Target, an archaeal helix-turn-helix (HTH) domain-containing protein: MKLRDDCDLKKFLERLKLLEHIQKNSTCSVREIKSEFNINKSGLYRKIDEWASEGLLLKDYGCIEKHFYSHFVVRKTPQLKIELLSLYDELINLFSKKYKEIADFVKSLGTNKKKLKINVIE

Starting binder, a nanobody (VHH): QVQLQESGGGTVQPGGSLKLSCSAAPEITLSTYSMGWFRQAPGQEREFVAGIGGGTGRTYYADSVKGRFTISRDNAMNAVYLQMNSVKAEDTAVYYCAAVEFGSILNPRSRRAYWGQGTQVTVSS

Here is the predicted structure of the unmutated complex.
């Protein structure tokens, strides 16, 4: 597999980190998420709305008074854990493909340069 | 571009079985993709049915089909299958196969997802 856009990987990892945070903490305020990840407010609300429409999280207005309707906490759902597993599987797939590419390259160097050594930190 | 072809759709009685297939041209190696089955009934949004991870081979199922449907992959045939057992009326839909180059198989909204044209499954008595 070949990544065509480093921006796509960066966005994938940002999504993964945000979803992991929500899974670990079960319930998060928007303020907490914004400060932890240094993300602008409008972008974060759009991500939350998208993820809620996908069933990954809930916008919980709880005991918030009606005149503070826009205030809510983000709560995890059972589907979030399953999504995280699928995202981890995609990372494993990516690294497995990259590992094969690197291993093949190193093998070609060994065929042409039999004295090449690779330092191992253990 | 990855071009996918679904087959195996048709009419089946409630409680019956049906096997759907998803294949691609021989120069496309499906085993390197996370693959999924989705379905769409009239007037409803397309929903996830089952998926299989490209690297891990881990399988995923929507709660509505767990225990009744089985997704599988045959690398020699370059194909992915959906075995549908104990079918119900609510399983009636157009079934789509998807290949995900990179991204979530459960929610393949990335530009790295490729779709087939769909195959109709009708469950009727």
């Amino acid at each position: 597999m070949k990544l065509r856009d480093d921006c796509d990987l960066k966005k994938f990892l940002e999504r993964l980190k945000l979803l992991e945070h929500i899974q670990k903490n079960s319930t998060c305020s928007v303020r907490e998420i914004k400060s932890e990840f240094n993300i602008n407010k409008s972008g974060l609300y759009r991500k939350i709305d998208e993820w809620a429409s996908e069933g990954l999280l809930l916008k919980d207005y709880g005991c918030i008074e009606k005149h503070f309707y826009s205030h809510f906490v983000v709560r995890k759902t059972p589907q979030l854990k399953i999504e995280l597993l699928s995202l981890y599987d995609e990372l494993i797939n990516l690294f497995s493909k990259k590992y094969k590419e690197i291993a093949d390259f190193v093998k070609s160097l060994g065929t042409n340069k039999k004295k090449l050594k690779i330092n191992v930190i253990e | 571009q990855v071009q996918l072809q679904e087959s195996g759709g048709g009419t089946v009685q409630p409680g019956g079985s049906l096997k759907l297939s998803c294949s691609a041209a021989p120069e496309i190696t499906l085993s390197t993709y996370s693959m999924g089955w989705f379905r769409q009934a009239p007037g409803q949004e397309r929903e996830f049915v089952a998926g299989i991870g490209g690297g891990t081979g881990r399988t995923y199922y929507a709660d509505s089909v767990k225990g009744r449907f089985t997704i599988s992959r045959d690398n020699a045939m370059n194909a992915v299958y959906l075995q549908m057992n104990s079918v119900k009326a609510e399983d009636t839909a157009v079934y789509y196969c998807a290949a995900v180059e990179f991204g979530s198989i459960l929610n393949p909204r990335s530009r790295r997802a490729y779709w087939g044209q769909g195959t109709q499954v009708t469950v009727s008595s």

The site is mostly helical and rich in acidic residues, with hydrophobic side chains among them. Initially, the binder's CDR1 and CDR2 meet the target from Ile82 to Lys97, while CDR3 also reaches target Asp8, Leu9, Phe12, Glu50 and Glu54. Residues are numbered sequentially along each chain, not by an antibody scheme. All structures and binding changes described here are computed, not measured.

Glycine in place of binder Glu101, together with aspartate in place of Asn107, is predicted to impair binding. Glu101 only grazes the target, whereas Asn107 rests against target Glu54, where an aspartate could be repelled. No reliable complex emerges, and the two effects cannot be separated.

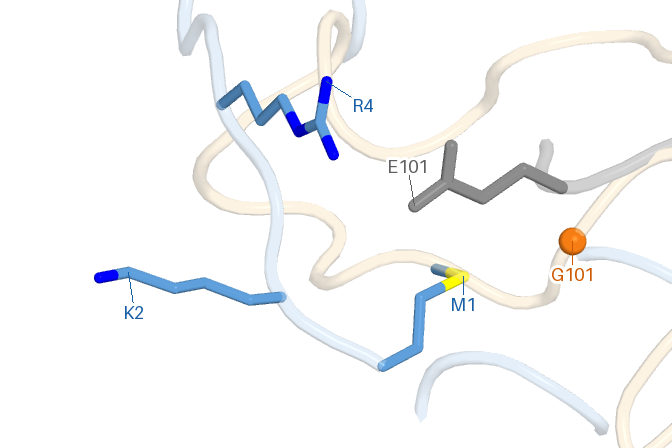
Glycine in place of Glu101, overlaid on the earlier pose near target Met1, Lys2 and Arg4, with the old side chain gray, the new residue orange and the target blue. Dashes in these pictures mark polar contacts in a single prediction; a bond that most other predictions lack is treated as absent in the text.

On this prediction, leucine in place of binder Arg111 would make binding much stronger. The arginine has no stable partner, and the leucine only brushes target Arg15, so the benefit may lie in removing a positive charge near target arginines. Binder Phe102 trades target Phe12 for Asp5 and adds a backbone hydrogen bond to target Glu90, while binder Ser104 settles against target Leu87. This candidate becomes the running best.

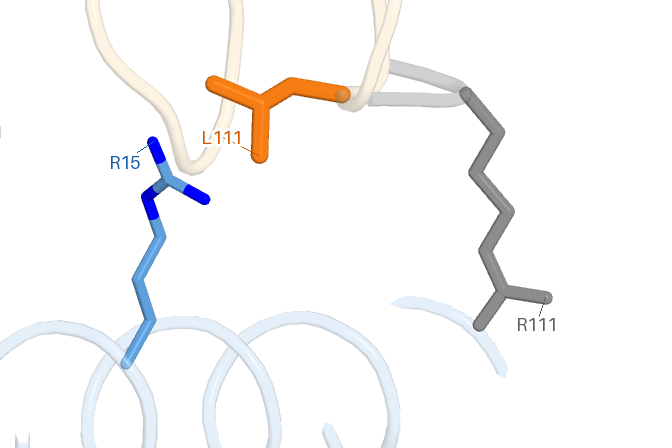
Leucine in place of Arg111 near target Arg15, with the old binder overlaid on the new pose.

Asparagine in place of binder Ser34, with aspartate in place of Glu101, is a large predicted loss for binding. Ser34 hydrogen-bonds to target Glu90; the asparagine instead lies against target Asp89 and bonds to Asn93. Residue 101 loses its faint contact with target Lys97, and binder Thr32 loses a backbone bond to target Asn93. Either mutation could be responsible, and the pair is dropped.

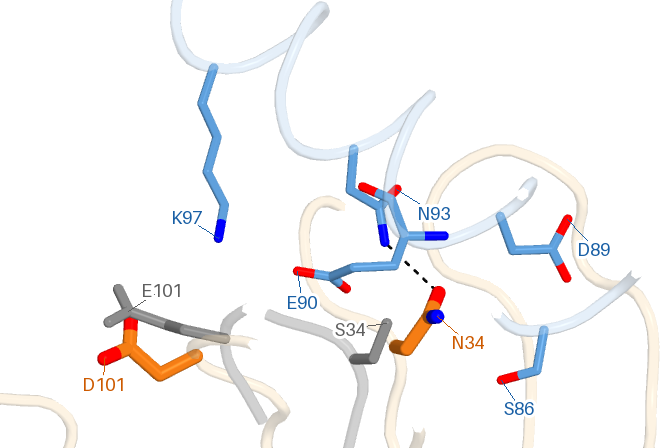
Asparagine in place of Ser34 and aspartate in place of Glu101, with target Ser86, Asp89, Glu90, Asn93 and Lys97.

For the binder in complex with the target, asparagine in place of binder Leu106 is expected to reduce affinity. Leucine sits against target Ile82 and Ser86, which the polar asparagine only skims, and some CDR1 and CDR2 contacts lapse too. A nonpolar side chain seems the better partner for target Ile82, and Leu106 stays.

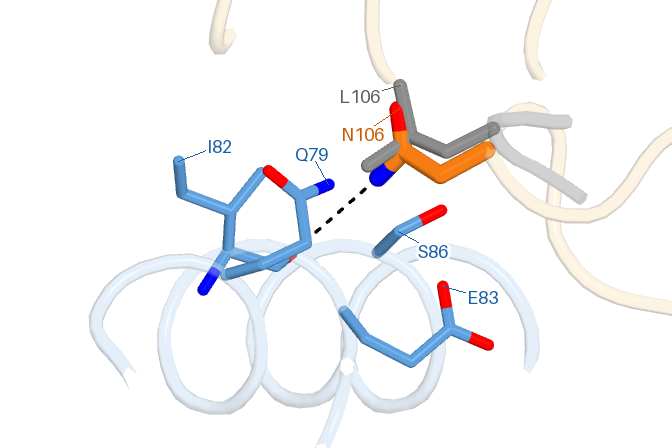
Asparagine in place of Leu106, with target Gln79, Ile82, Glu83 and Ser86.

The thing to know about valine in place of binder Ile105, combined with phenylalanine in place of Leu106, is that it greatly weakens the modelled interaction. Ile105 makes a backbone hydrogen bond to target Ser86, beside the Leu106 contact. The candidate has no dependable placement. The aromatic ring may be too bulky, or the smaller valine may support the loop less well.

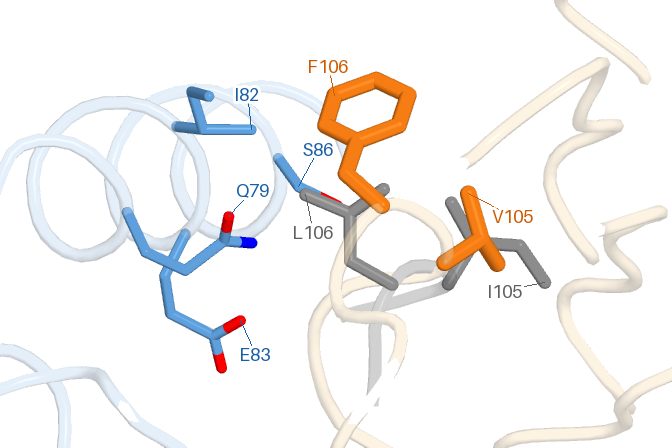
Valine in place of Ile105 and phenylalanine in place of Leu106, with target Ile82, Glu83 and Ser86.

With arginine in place of binder Ser34 and lysine in place of Arg112, predicted affinity falls sharply. The serine bonds to target Glu90, and Arg112 forms salt bridges with target Asp5 and Asp8. The bound arrangement becomes uncertain. Lysine keeps the charge but may span two carboxylates less well than a guanidinium group, and arginine may crowd position 34.

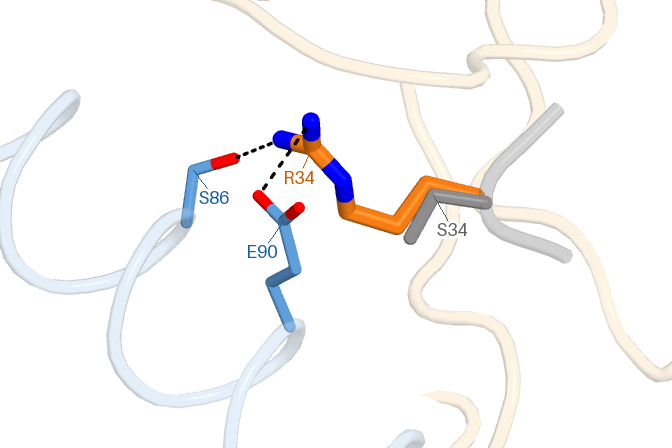
Arginine in place of Ser34, with target Ser86 and Glu90.

Glycine in place of binder Ser110 is predicted to impair binding. The serine has only glancing contact with target Arg15 and Glu50, and glycine has no lasting contact. Further away, binder Phe102 returns to target Phe12, giving up Asp5, Leu94 and its bond to Glu90. Added loop flexibility may explain this shift, and the running best keeps Ser110.

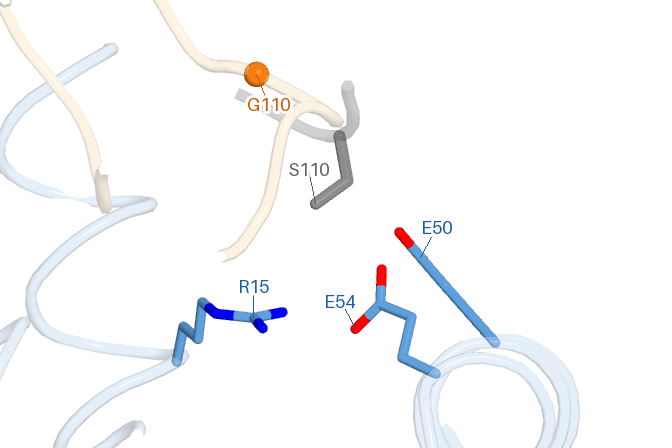
Glycine in place of Ser110, with target Arg15, Glu50 and Glu54.

On this prediction, leucine in place of binder Gly54 and isoleucine in place of Ser104 would make binding much weaker. Gly54 lies just within reach of target Asp89 and Asn93, while Ser104 hydrogen-bonds to target Glu83 and Ser86 and touches Leu87. The candidate cannot be placed with confidence. Both mutations add bulk, and isoleucine cannot make the hydroxyl's bonds.

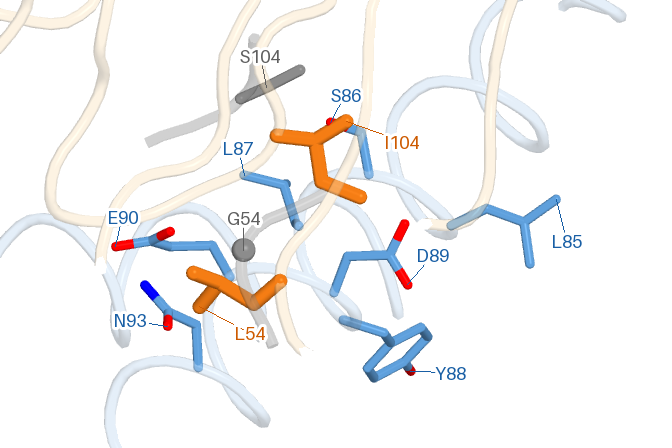
Leucine in place of Gly54 and isoleucine in place of Ser104, overlaid on the earlier pose near target Ser86, Leu87, Asp89 and Asn93.

Serine in place of binder Arg112 is a large predicted loss for binding. A short, neutral side chain cannot replace the salt bridges to target Asp5 and Asp8, and no convincing complex remains. As the sole mutation, it suggests that this charge pairing anchors CDR3.

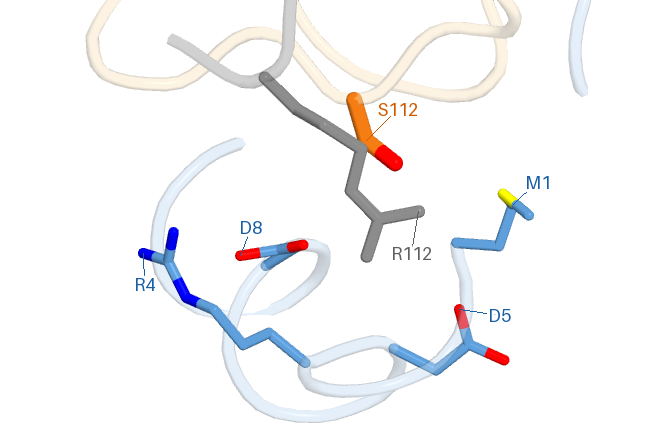
Serine in place of Arg112, with target Arg4, Asp5 and Asp8.

Glycine in place of binder Ser110, with arginine in place of Leu111, is expected to reduce affinity. Both old residues lightly touch target Arg15. The glycine finds no partner, while the restored arginine presses against the like-charged target Arg4, and binder Arg109 approaches target Arg15. The Phe102 and Ser104 contacts gained with Leu111 disappear. Repulsion plausibly contributes, although Gly110 is already unfavorable alone.

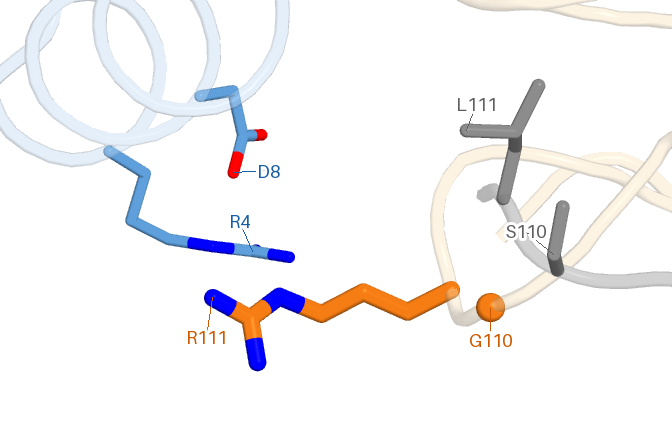
Glycine in place of Ser110 and arginine in place of Leu111, with target Arg4 and Asp8 and the old binder overlaid on the new pose.

Aspartate in place of binder Glu101 greatly weakens the modelled interaction. The glutamate makes only marginal contact with target Glu90 and Lys97, yet shortening it leaves the binder's placement unresolved. These contacts do not explain so large an effect, and the running best is unchanged.

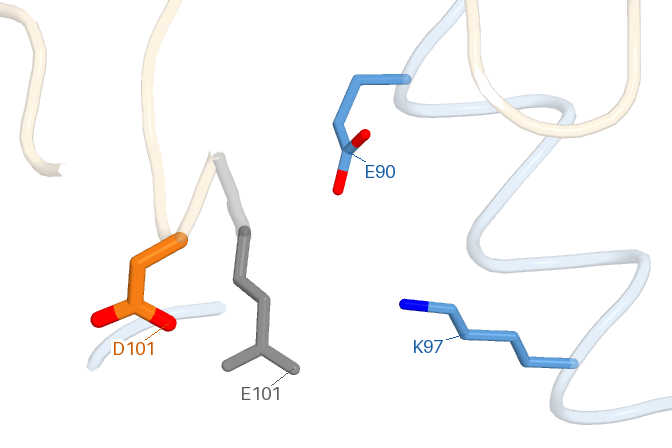
Aspartate in place of Glu101, overlaid on the earlier pose near target Glu90 and Lys97.

With threonine in place of binder Ser34 and leucine in place of Ser104, predicted affinity falls steeply. Threonine retains a hydroxyl that might reach target Glu90, but leucine offers nothing to replace the hydrogen bonds to target Glu83 and Ser86. No reliable complex is found. This echoes the isoleucine result at position 104, though neither replacement is tested alone.

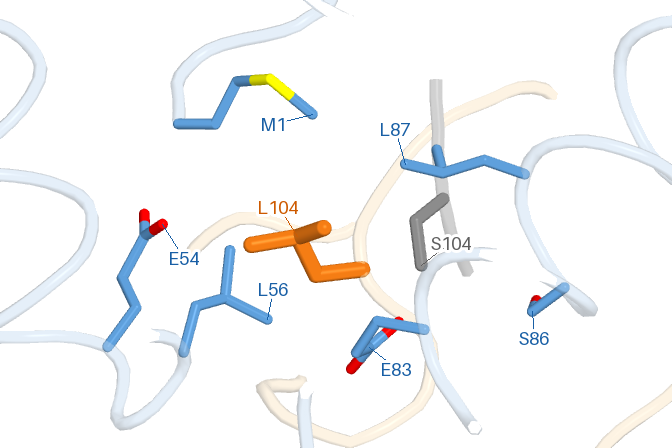
Leucine in place of Ser104, with target Glu83, Ser86 and Leu87.

Aspartate in place of binder Glu101, together with glycine in place of Leu111, is predicted to improve binding. The aspartate turns a faint contact with target Lys97 into a salt bridge, despite lying near the like-charged target Glu90. Glycine gives up the leucine's light touch on target Arg15, against which binder Ser110 now rests. Since Asp101 is strongly unfavorable alongside Leu111, the glycine may let the loop adjust to accommodate it. Both mutations enter the running best.

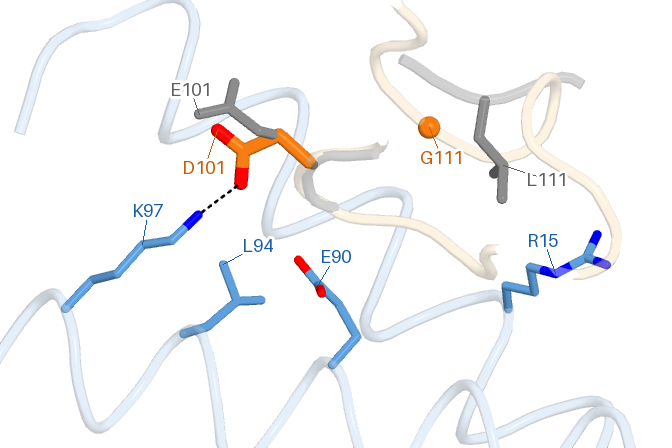
Aspartate in place of Glu101 and glycine in place of Leu111, with target Arg15, Glu90 and Lys97.

On this prediction, glycine in place of binder Phe102 would make binding far weaker. The phenylalanine nestles among target Asp5, Asp8, Leu9 and Leu94, with its backbone bonded to Glu90. Without the ring there is no well-defined complex, which suggests that it is a main hydrophobic anchor.

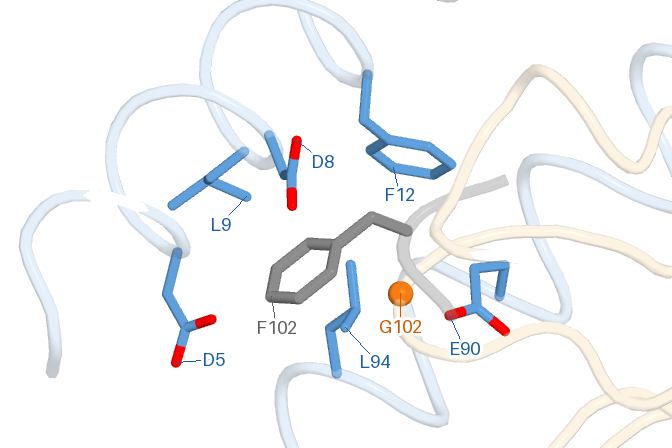
Glycine in place of Phe102, overlaid on the earlier pose near target Asp5, Asp8, Leu9, Glu90 and Leu94.

Arginine in place of binder Tyr33, with asparagine in place of Ser34, is a predicted gain for binding. Residue 33 only grazes target Asn93, before and after. The asparagine exchanges the serine's bond to target Glu90 for bonds to target Asn93 and the Ser86 backbone, and binder Arg58 gains contact with target Leu85. Binder Asp101 and Thr32 lose their links to target Lys97, and binder Ser104 now touches target Ser86 without bonding to it. The amide's new bonds may help, but Asn34 also appears in an unfavorable candidate, and Arg33 could contribute. Both are carried forward.

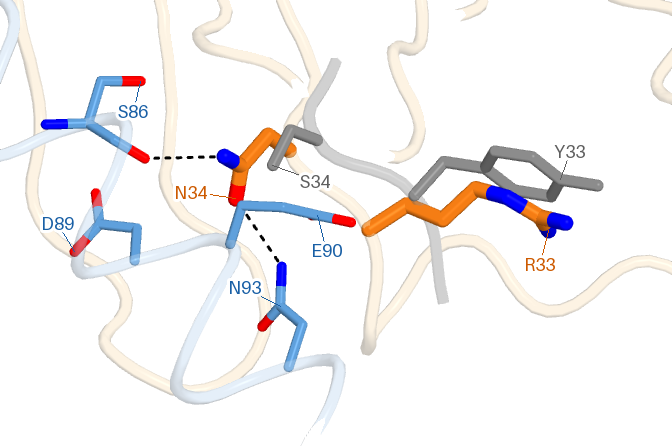
Arginine in place of Tyr33 and asparagine in place of Ser34, with target Ser86, Asp89, Glu90 and Asn93.

Phenylalanine in place of binder Asn34, with serine in place of Thr56, is expected to reduce affinity. The binder adopts a different pose, with the ring lying against target Ile82, Leu85, Ser86 and Asp89 and the asparagine's hydrogen bonds gone. Serine keeps the threonine's bond to target Asp89 but loses its snug fit against Asp89 and Ile92. The aromatic contacts apparently do not compensate, and the pair is set aside.

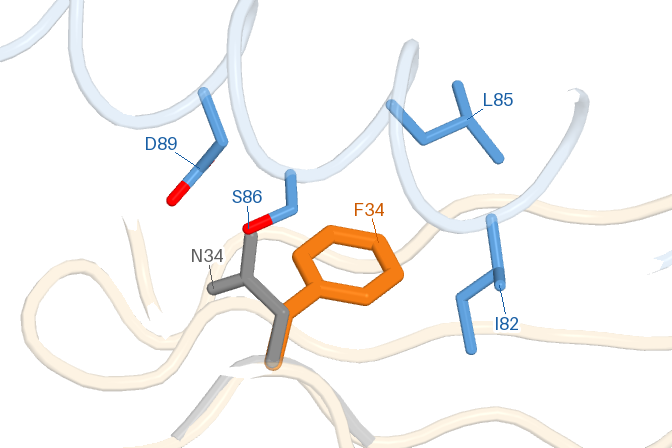
Phenylalanine in place of Asn34, with target Ile82, Leu85, Ser86 and Asp89 and the old binder overlaid on the new pose.

Leucine in place of binder Phe102, combined with threonine in place of Arg112, greatly weakens the modelled interaction. Leucine may fill less of the space by target Leu9 and Leu94, and threonine cannot form salt bridges with target Asp5 and Asp8. No dependable complex results. Losing the arginine could suffice, so the leucine's own effect is unknown.

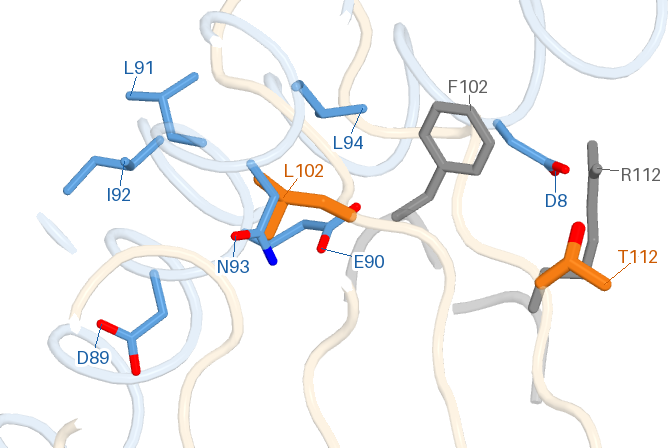
Leucine in place of Phe102 and threonine in place of Arg112, overlaid on the earlier pose near target Asp8, Glu90 and Leu94.

The best design overall differs from the start by Arg33, Asn34, Asp101 and Gly111. It has a confidently modelled interface and is predicted to bind much more strongly.

Final binder: QVQLQESGGGTVQPGGSLKLSCSAAPEITLSTRNMGWFRQAPGQEREFVAGIGGGTGRTYYADSVKGRFTISRDNAMNAVYLQMNSVKAEDTAVYYCAAVDFGSILNPRSGRAYWGQGTQVTVSS

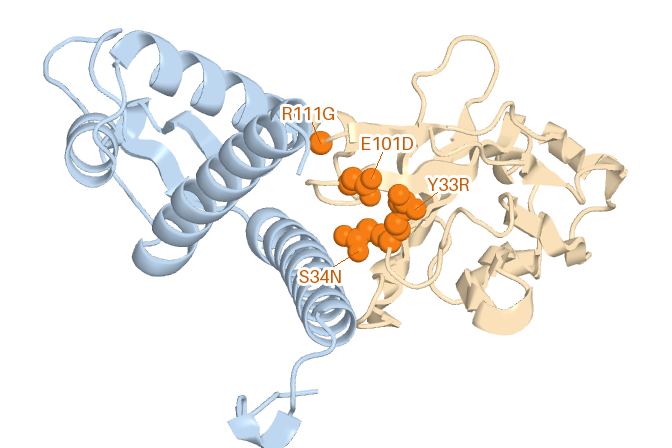
The final complex, with the target pale blue, the binder pale orange and the side chains that differ from the start as orange spheres.

Against this target, the predictions favor two CDR3 anchors: a large hydrophobic ring at binder position 102, against target Leu9 and Leu94, and arginine at 112, paired with target Asp5 and Asp8. They also favor leucine at binder position 106 beside target Ile82 and, less certainly, small hydrogen-bonding side chains at 104 and 34, facing target Glu83 and Asn93 respectively. Binder Thr56, Arg58 and Tyr60 surround target Asp89 with polar contacts, though none is tested alone. The predictions disfavor stripping either anchor, glycine at 110, arginine at 111 near target Arg4 and Arg15, and probably extra bulk at 34 or 104. Aspartate at 101 is favored only in combination with glycine at 111, so a mutation is best judged in the context of its loop.